User: The target is a DUF4164 family protein from unclassified Acidobacteriota.

Target sequence: MDESTTPTVEMSLAALSEAVGRASQDLSAVRSTLDLARADIAARNTSLGRDVVREAERAIDHLRRADEALRDVLKDLATRD

Starting binder: MSREKSYREELVERMATILRENIEELREVQKKLKKIGNDEPVKKVLIASDIAIYRLKRRIRSLRA

This is the structural model for those sequences.
């Protein structure tokens, strides 16, 4: 009787790693789009463009920091093994 | 209580929090962009950041599914 009727509660480390990878891929894709816009606007070399470039760079930096934080999650996951 | 399961749930929550905080940072960028104006350069970055927010929101949902 006493069989394991409880389903396996372990979430795959591979599944978690893949989830982080997909999130990082999204961050990379949107960073690339923002960077293309930033570069185009920067090349125009206007006062308005410089203000827009500054904000685009802040967005890109936020996305980069998010990606680094996701990598920290992966390190914590691996270290616990 | 159940610390091992909570640990993995905690990691998923950290991922969701990271993405959610990034969405809020992007929204702050959008507020400043809208104060600059609605010229084409502003709109271009607003559209790109809208796409970013949409993707991050969708990712958060998949983490919690």
């Amino acid at each position: 009787m006493d069989e394991s009727t409880t389903p396996t509660v372990e979430m795959s480390l591979a599944a978690l790693s893949e989830a982080v990878g997909r999130a990082s891929q999204d961050l990379s894709a949107v960073r690339s789009t923002l960077d293309l816009a930033r570069a185009d606007i920067a090349a125009r070399n206007t006062s308005l463009g410089r203000d827009v470039v500054r904000e685009a760079e802040r967005a890109i930096d936020h996305l980069r920091r998010a990606d680094e934080a996701l990598r920290d999650v992966l390190k914590d996951l691996a270290t616990r093994d | 209580m159940s610390r091992e399961k909570s640990y993995r749930e905690e990691l998923v929550e950290r991922m969701a929090t990271i993405l959610r905080e990034n969405i809020e940072e992007l929204r702050e960028v959008q507020k400043k962009l809208k104060k600059i104006g609605n010229d084409e350069p502003v709109k271009k970055v607003l559209i790109a950041s809208d796409i970013a927010i949409y993707r991050l929101k969708r990712r958060i949902r998949s983490l919690r599914a």

Advisor: All structures here are modelled, and the effects on binding are predicted from them, not measured.

User: What does M15F/I36F do? In the binder's first helix, Met15 touches target Ala19, Val20, Leu70 and Val73; in its loop, Ile36 meets target Leu48, Asp51 and Val52.

Advisor: This design is predicted to bind better and becomes the baseline. Phe15 trades target Val73 for Leu16 and Ala23, while Phe36 keeps only Val52. The ring at 15 may fill its hydrophobic patch more fully, though neither edit is tested alone.

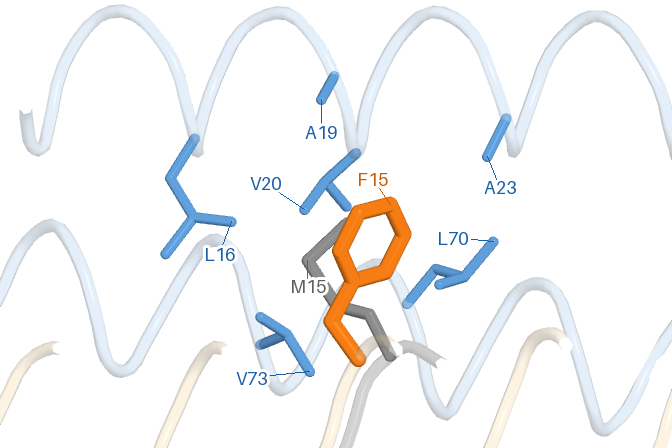
M15F near target Leu16, Ala19, Val20, Ala23 and Leu70, with the old side chain gray, the new orange and target residues blue. Here and below, any dashes link polar atoms that lie close in one sampled model; a bond that most other predictions lack is treated as absent in the text.

User: And R8T/R55H? Binder Arg8 forms a salt bridge with target Glu10, hydrogen-bonds to Met11's backbone and touches Ser12 and Leu13. In the second helix, Arg55 pairs with target Asp26.

Advisor: Predicted binding is far worse. Thr8 retains only target Leu13, and His55 touches Asp26 without a salt bridge. Losing both charge pairs is a likely cause.

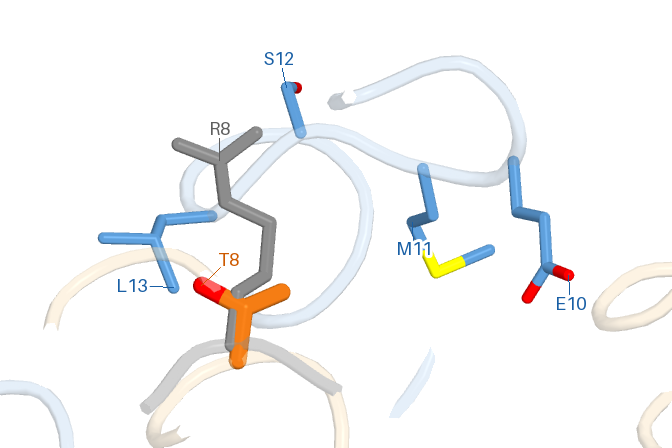
R8T beside target Glu10, Met11, Ser12 and Leu13.

User: What about V12A/R64T? Binder Val12 rests against target Leu16, while Arg64 has no stable partner.

Advisor: The pair is predicted to be very harmful. Neither new residue holds a target contact. Alanine is probably too short to reach Leu16, though the edit at 64 may also matter.

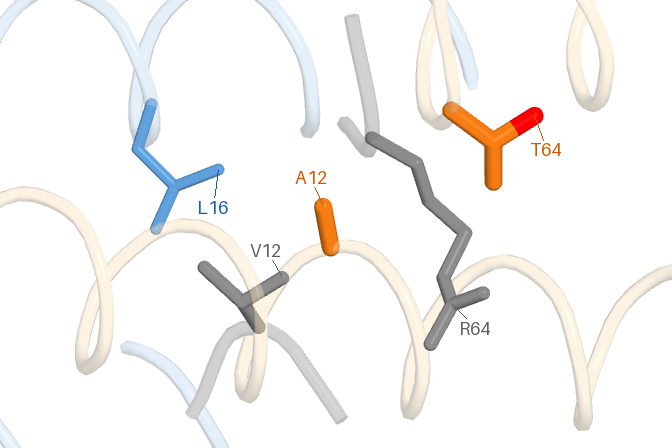
V12A/R64T, shown with target Leu16.

User: How does K44Y/R59W fare? Binder Lys44 grazes target Thr33, and Arg59 lies along target Arg22 and Ala23, forming a salt bridge with Asp26.

Advisor: It is predicted to bind worse. Tyr44 reaches target Ala37 and Ile41, and Trp59 adds Ala19 and hydrogen-bonds to Asp26. That neutral bond may be a poor substitute for the charge pair.

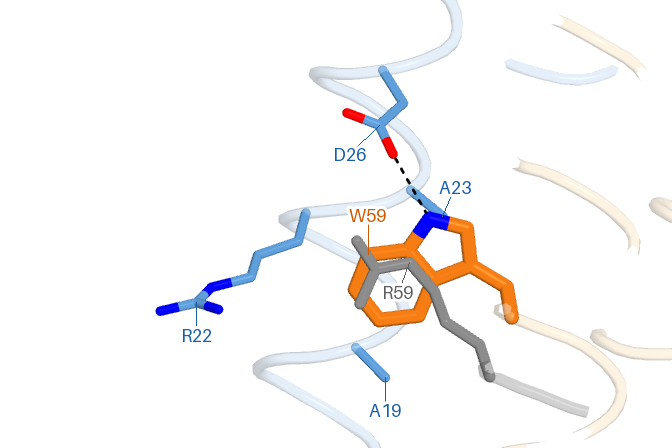
R59W among target Ala19, Arg22, Ala23 and Asp26.

User: And L26A/E28Y, in the first helix? Binder Leu26 contacts target Val30 and Leu63, and Glu28 brushes target Glu55.

Advisor: This design is predicted to bind far worse. Tyr28 finds target Arg58, but Ala26 has no lasting contact. Shortening the leucine plausibly leaves a gap between hydrophobic target residues.

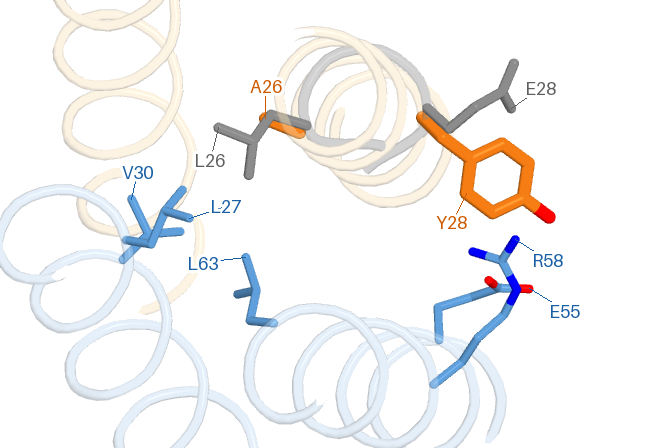
L26A/E28Y with target Val30, Glu55, Arg58 and Leu63.

User: What happens with N22Y/S49D? Binder Asn22 sits against target Leu27, and Ser49 just reaches target Val30.

Advisor: The edits are predicted to do considerable harm. Tyr22 meets target His62, Arg65 and Ala66 instead of Leu27, and Asp49 skims Ala59. The bulky ring may shift the fit, and a charge near nonpolar surface could be costly.

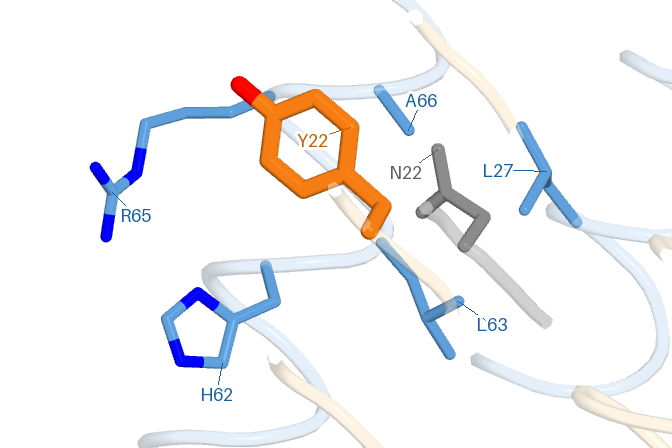
N22Y near target Leu27, His62, Arg65 and Ala66.

User: And V42Y/R64K? Early in the second helix, binder Val42 lightly touches target Ile41 and Val52; Arg64 has no regular contact.

Advisor: Binding is predicted to be much worse. Tyr42 settles against target Ile41, and Lys64 stays unengaged. Binder Leu33 loses target Val52, so the ring may disturb its surroundings, but the contacts hardly explain so large a drop.

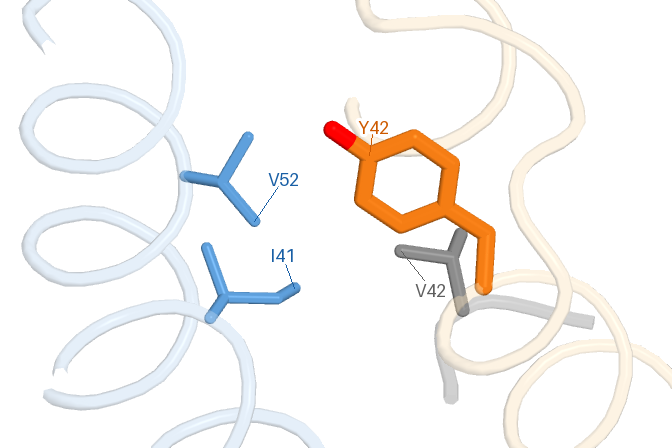
V42Y beside target Ile41 and Val52.

User: What does V45F/A52W do? Binder Val45 contacts target Thr33 and Leu34, while Ala52 grazes target Asp26 and Val30.

Advisor: It is predicted to be harmful. Phe45 adds target Val30, and Trp52 covers Asp26, Leu27 and Val30. However, binder Arg55 loses its close fit against Asp26, and binder Leu56 leaves Leu27, suggesting that the rings crowd their neighbors.

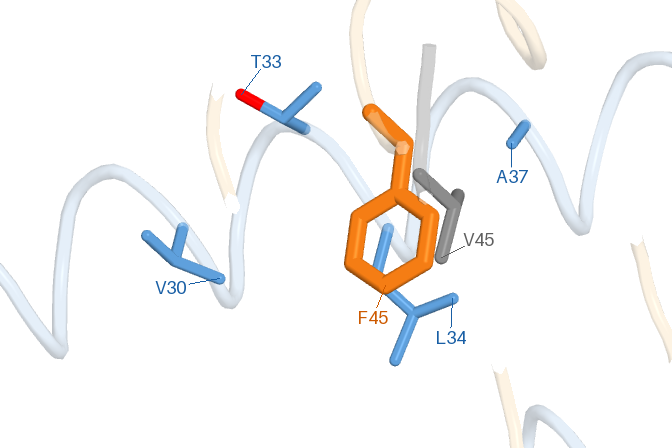
V45F with target Val30, Thr33, Leu34 and Ala37.

User: How about E25H/A48T? Binder Glu25 touches target His62 and lies near target Glu55; Ala48 meets target Thr33.

Advisor: Together they are predicted to be helpful, and both enter the baseline. His25 keeps target His62, while Thr48 spans Ala29, Val30 and Thr33. Relief of repulsion from Glu55, a snugger second helix, or both could account for it.

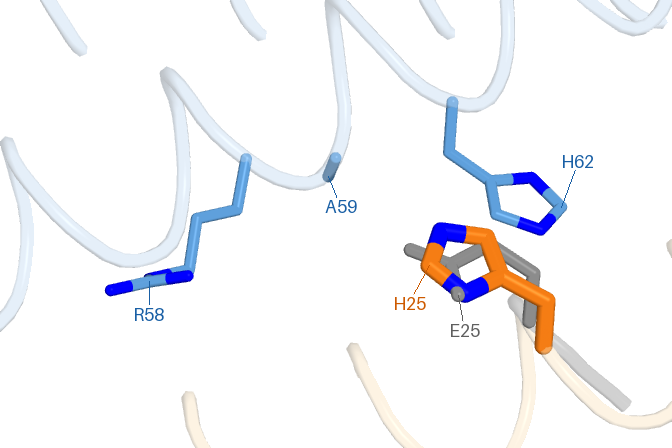
E25H near target Arg58, Ala59 and His62.

User: And Y7K/R59Q? Binder Tyr7 leans on target Arg80. Arg59 pairs with target Asp26 and touches Ala23 and the similarly charged Arg22.

Advisor: Predicted binding is about the same, so the baseline stays. Lys7 has no stable partner, and Gln59 hydrogen-bonds to the backbone of target Ala19. That bond and reduced repulsion may offset the lost salt bridge.

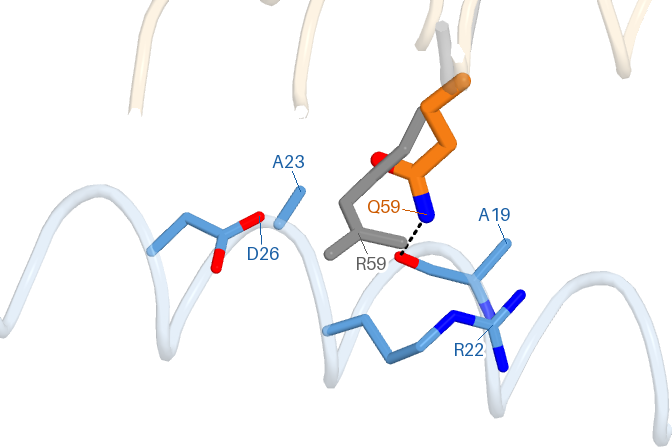
R59Q among target Ala19, Arg22, Ala23 and Asp26.

User: What of Y7K/D39N? Binder Tyr7 touches target Arg80, and the loop's Asp39 forms a salt bridge with target Arg44.

Advisor: These edits are predicted to be harmless, but are not kept. Lys7 loses target Arg80, and Asn39 contacts Ile41 instead of Arg44. The loop's salt bridge seems dispensable.

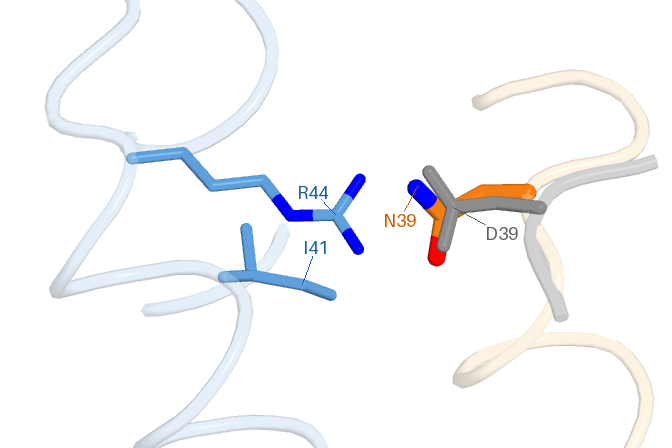
D39N beside target Ile41 and Arg44.

User: And V45L/L56M? Binder Val45 meets target Thr33 and Leu34, and Leu56 sits against target Ala23, Asp26 and Leu27.

Advisor: The design is predicted to bind far worse. Leu45 leaves target Thr33 and adds Ala37, Ile41 and Ala56, while Met56 keeps only Leu27. Binder Pro41 also loses its partners, so the second helix may be displaced.

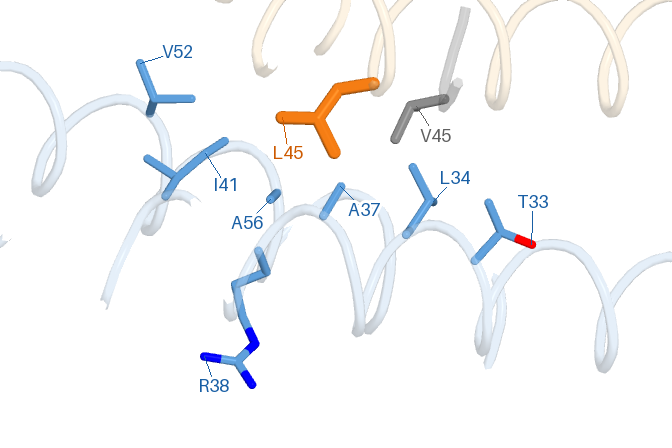
V45L with target Thr33, Leu34, Ala37, Ile41 and Ala56.

User: What does Y7K/S62A do? Binder Tyr7 contacts target Arg80, while Ser62, late in the second helix, has no consistent partner.

Advisor: It leaves predicted binding essentially unchanged, and the baseline stands. Lys7 disengages and Ala62 only brushes target Met11, which suggests both positions are peripheral.

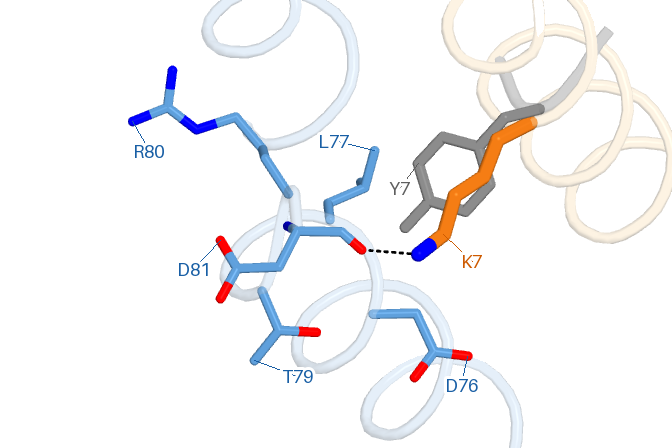
Y7K near target Asp76, Leu77 and Arg80.

User: How does H25E/L56F fare? Binder His25 touches target His62, and Leu56 meets target Ala23, Asp26 and Leu27.

Advisor: It is predicted to bind worse. Glu25 contacts target Ala59 and His62, and Phe56 keeps leucine's partners, but binder Ser49, Ala52 and Arg55 lose packing. The ring may lift that stretch of helix, and the restored negative charge may contribute.

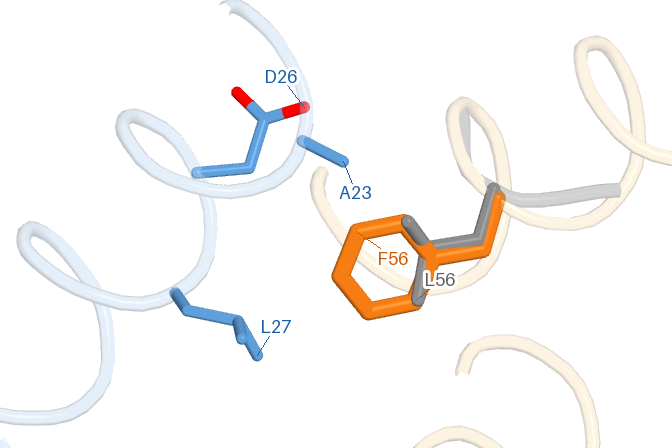
L56F against target Ala23, Asp26 and Leu27.

User: And Y7E/L19V? Binder Tyr7 rests on target Arg80, and Leu19 skims target Ala23 and Leu70.

Advisor: The pair is predicted to be neutral and is not carried forward. Glu7 gains a salt bridge with target Arg80, and Val19 grazes only Ala23. Binder Arg55 loses its bridge to target Asp26, perhaps cancelling any gain.

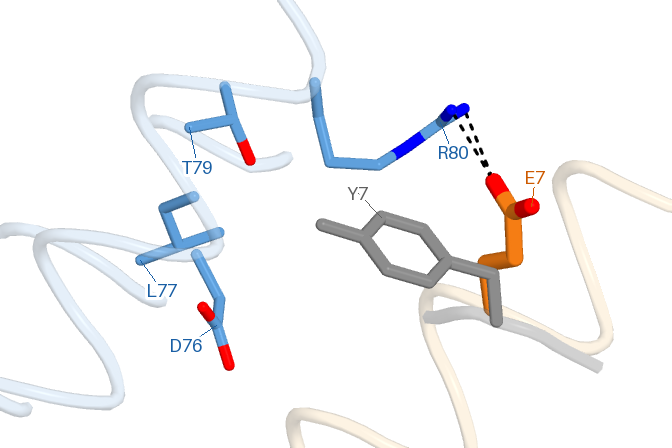
Y7E beside target Asp76, Leu77, Thr79 and Arg80.

User: What about Y7K/K32A? Binder Tyr7 meets target Arg80, and Lys32, late in the first helix, forms a salt bridge with target Glu55.

Advisor: This design is predicted to bind about as well as the baseline, which stays. Lys7 just reaches target Asp81, and Ala32 still touches Glu55. The lost charge pair apparently contributes little.

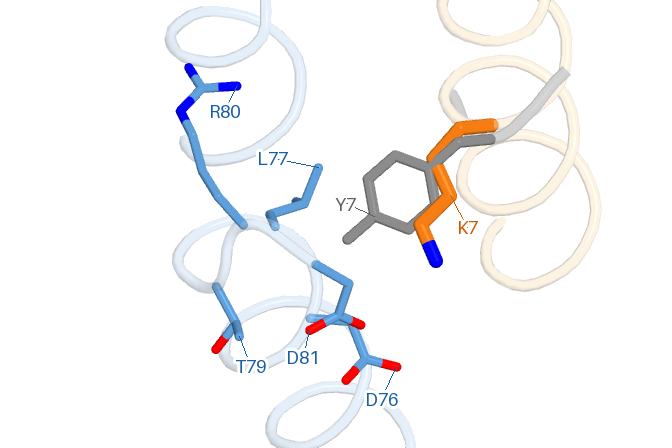
Y7K with target Thr79, Arg80 and Asp81.

User: And F15M/T48V? Binder Phe15 contacts target Leu16, Ala19, Val20, Ala23 and Leu70; Thr48 meets target Ala29, Val30 and Thr33.

Advisor: The combination is predicted to be very harmful. Met15 loses target Leu16 and Ala23, and Val48 exchanges Ala29 and Val30 for Leu34. Either the ring's breadth or threonine's fit could be what is missing.

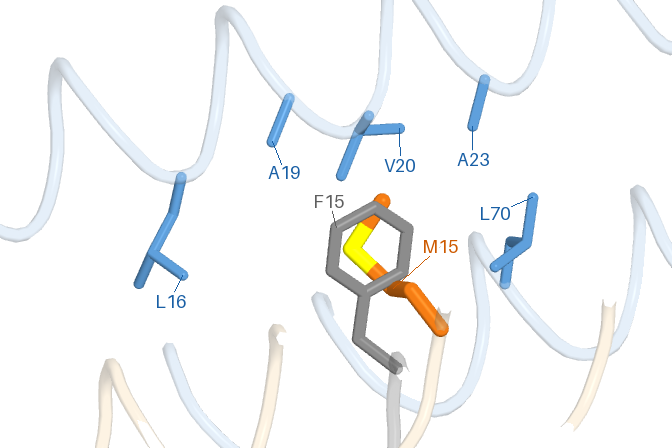
F15M among target Leu16, Ala19, Val20, Ala23 and Leu70.

User: Which design comes out best overall?

Advisor: The one carrying M15F/E25H/I36F/A48T, which is predicted to bind far better than the start.

Final sequence: MSREKSYREELVERFATILRENIEHLREVQKKLKKFGNDEPVKKVLITSDIAIYRLKRRIRSLRA

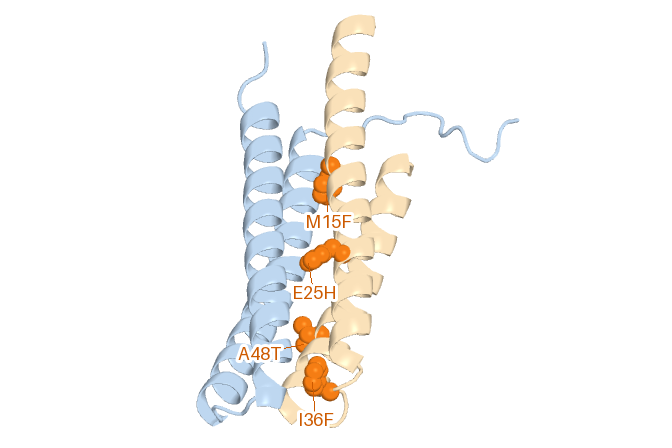
The final complex, with the target pale blue, the binder pale orange and side chains that differ from the start as orange spheres.

User: What does this target want from a binder?

Advisor: The predictions favor two closely fitted helices, though paired edits make each position's role an inference. On the binder's first helix, they favor hydrophobic side chains: Val12 against target Leu16, an aromatic ring at 15 between target Leu16, Ala23 and Leu70, and leucine over alanine at 26. Histidine appears preferable to glutamate at 25.

On the second helix, they favor the compact Val45, Thr48 and Ala52 along the target stretch from Asp26 to Leu34, followed by binder Leu56 against target Ala23 and Leu27. Binder Arg55 and Arg59 complement target Asp26, although glutamine seems tolerated at 59. Binder positions 7, 19, 32, 39 and 62 accept the edits tried.

The predictions argue against trimming binder Arg8, Val12 or Leu26, placing an acid at 49, or adding bulk at 22, 42, 45, 52 or 56, where a larger side chain can cost contacts elsewhere.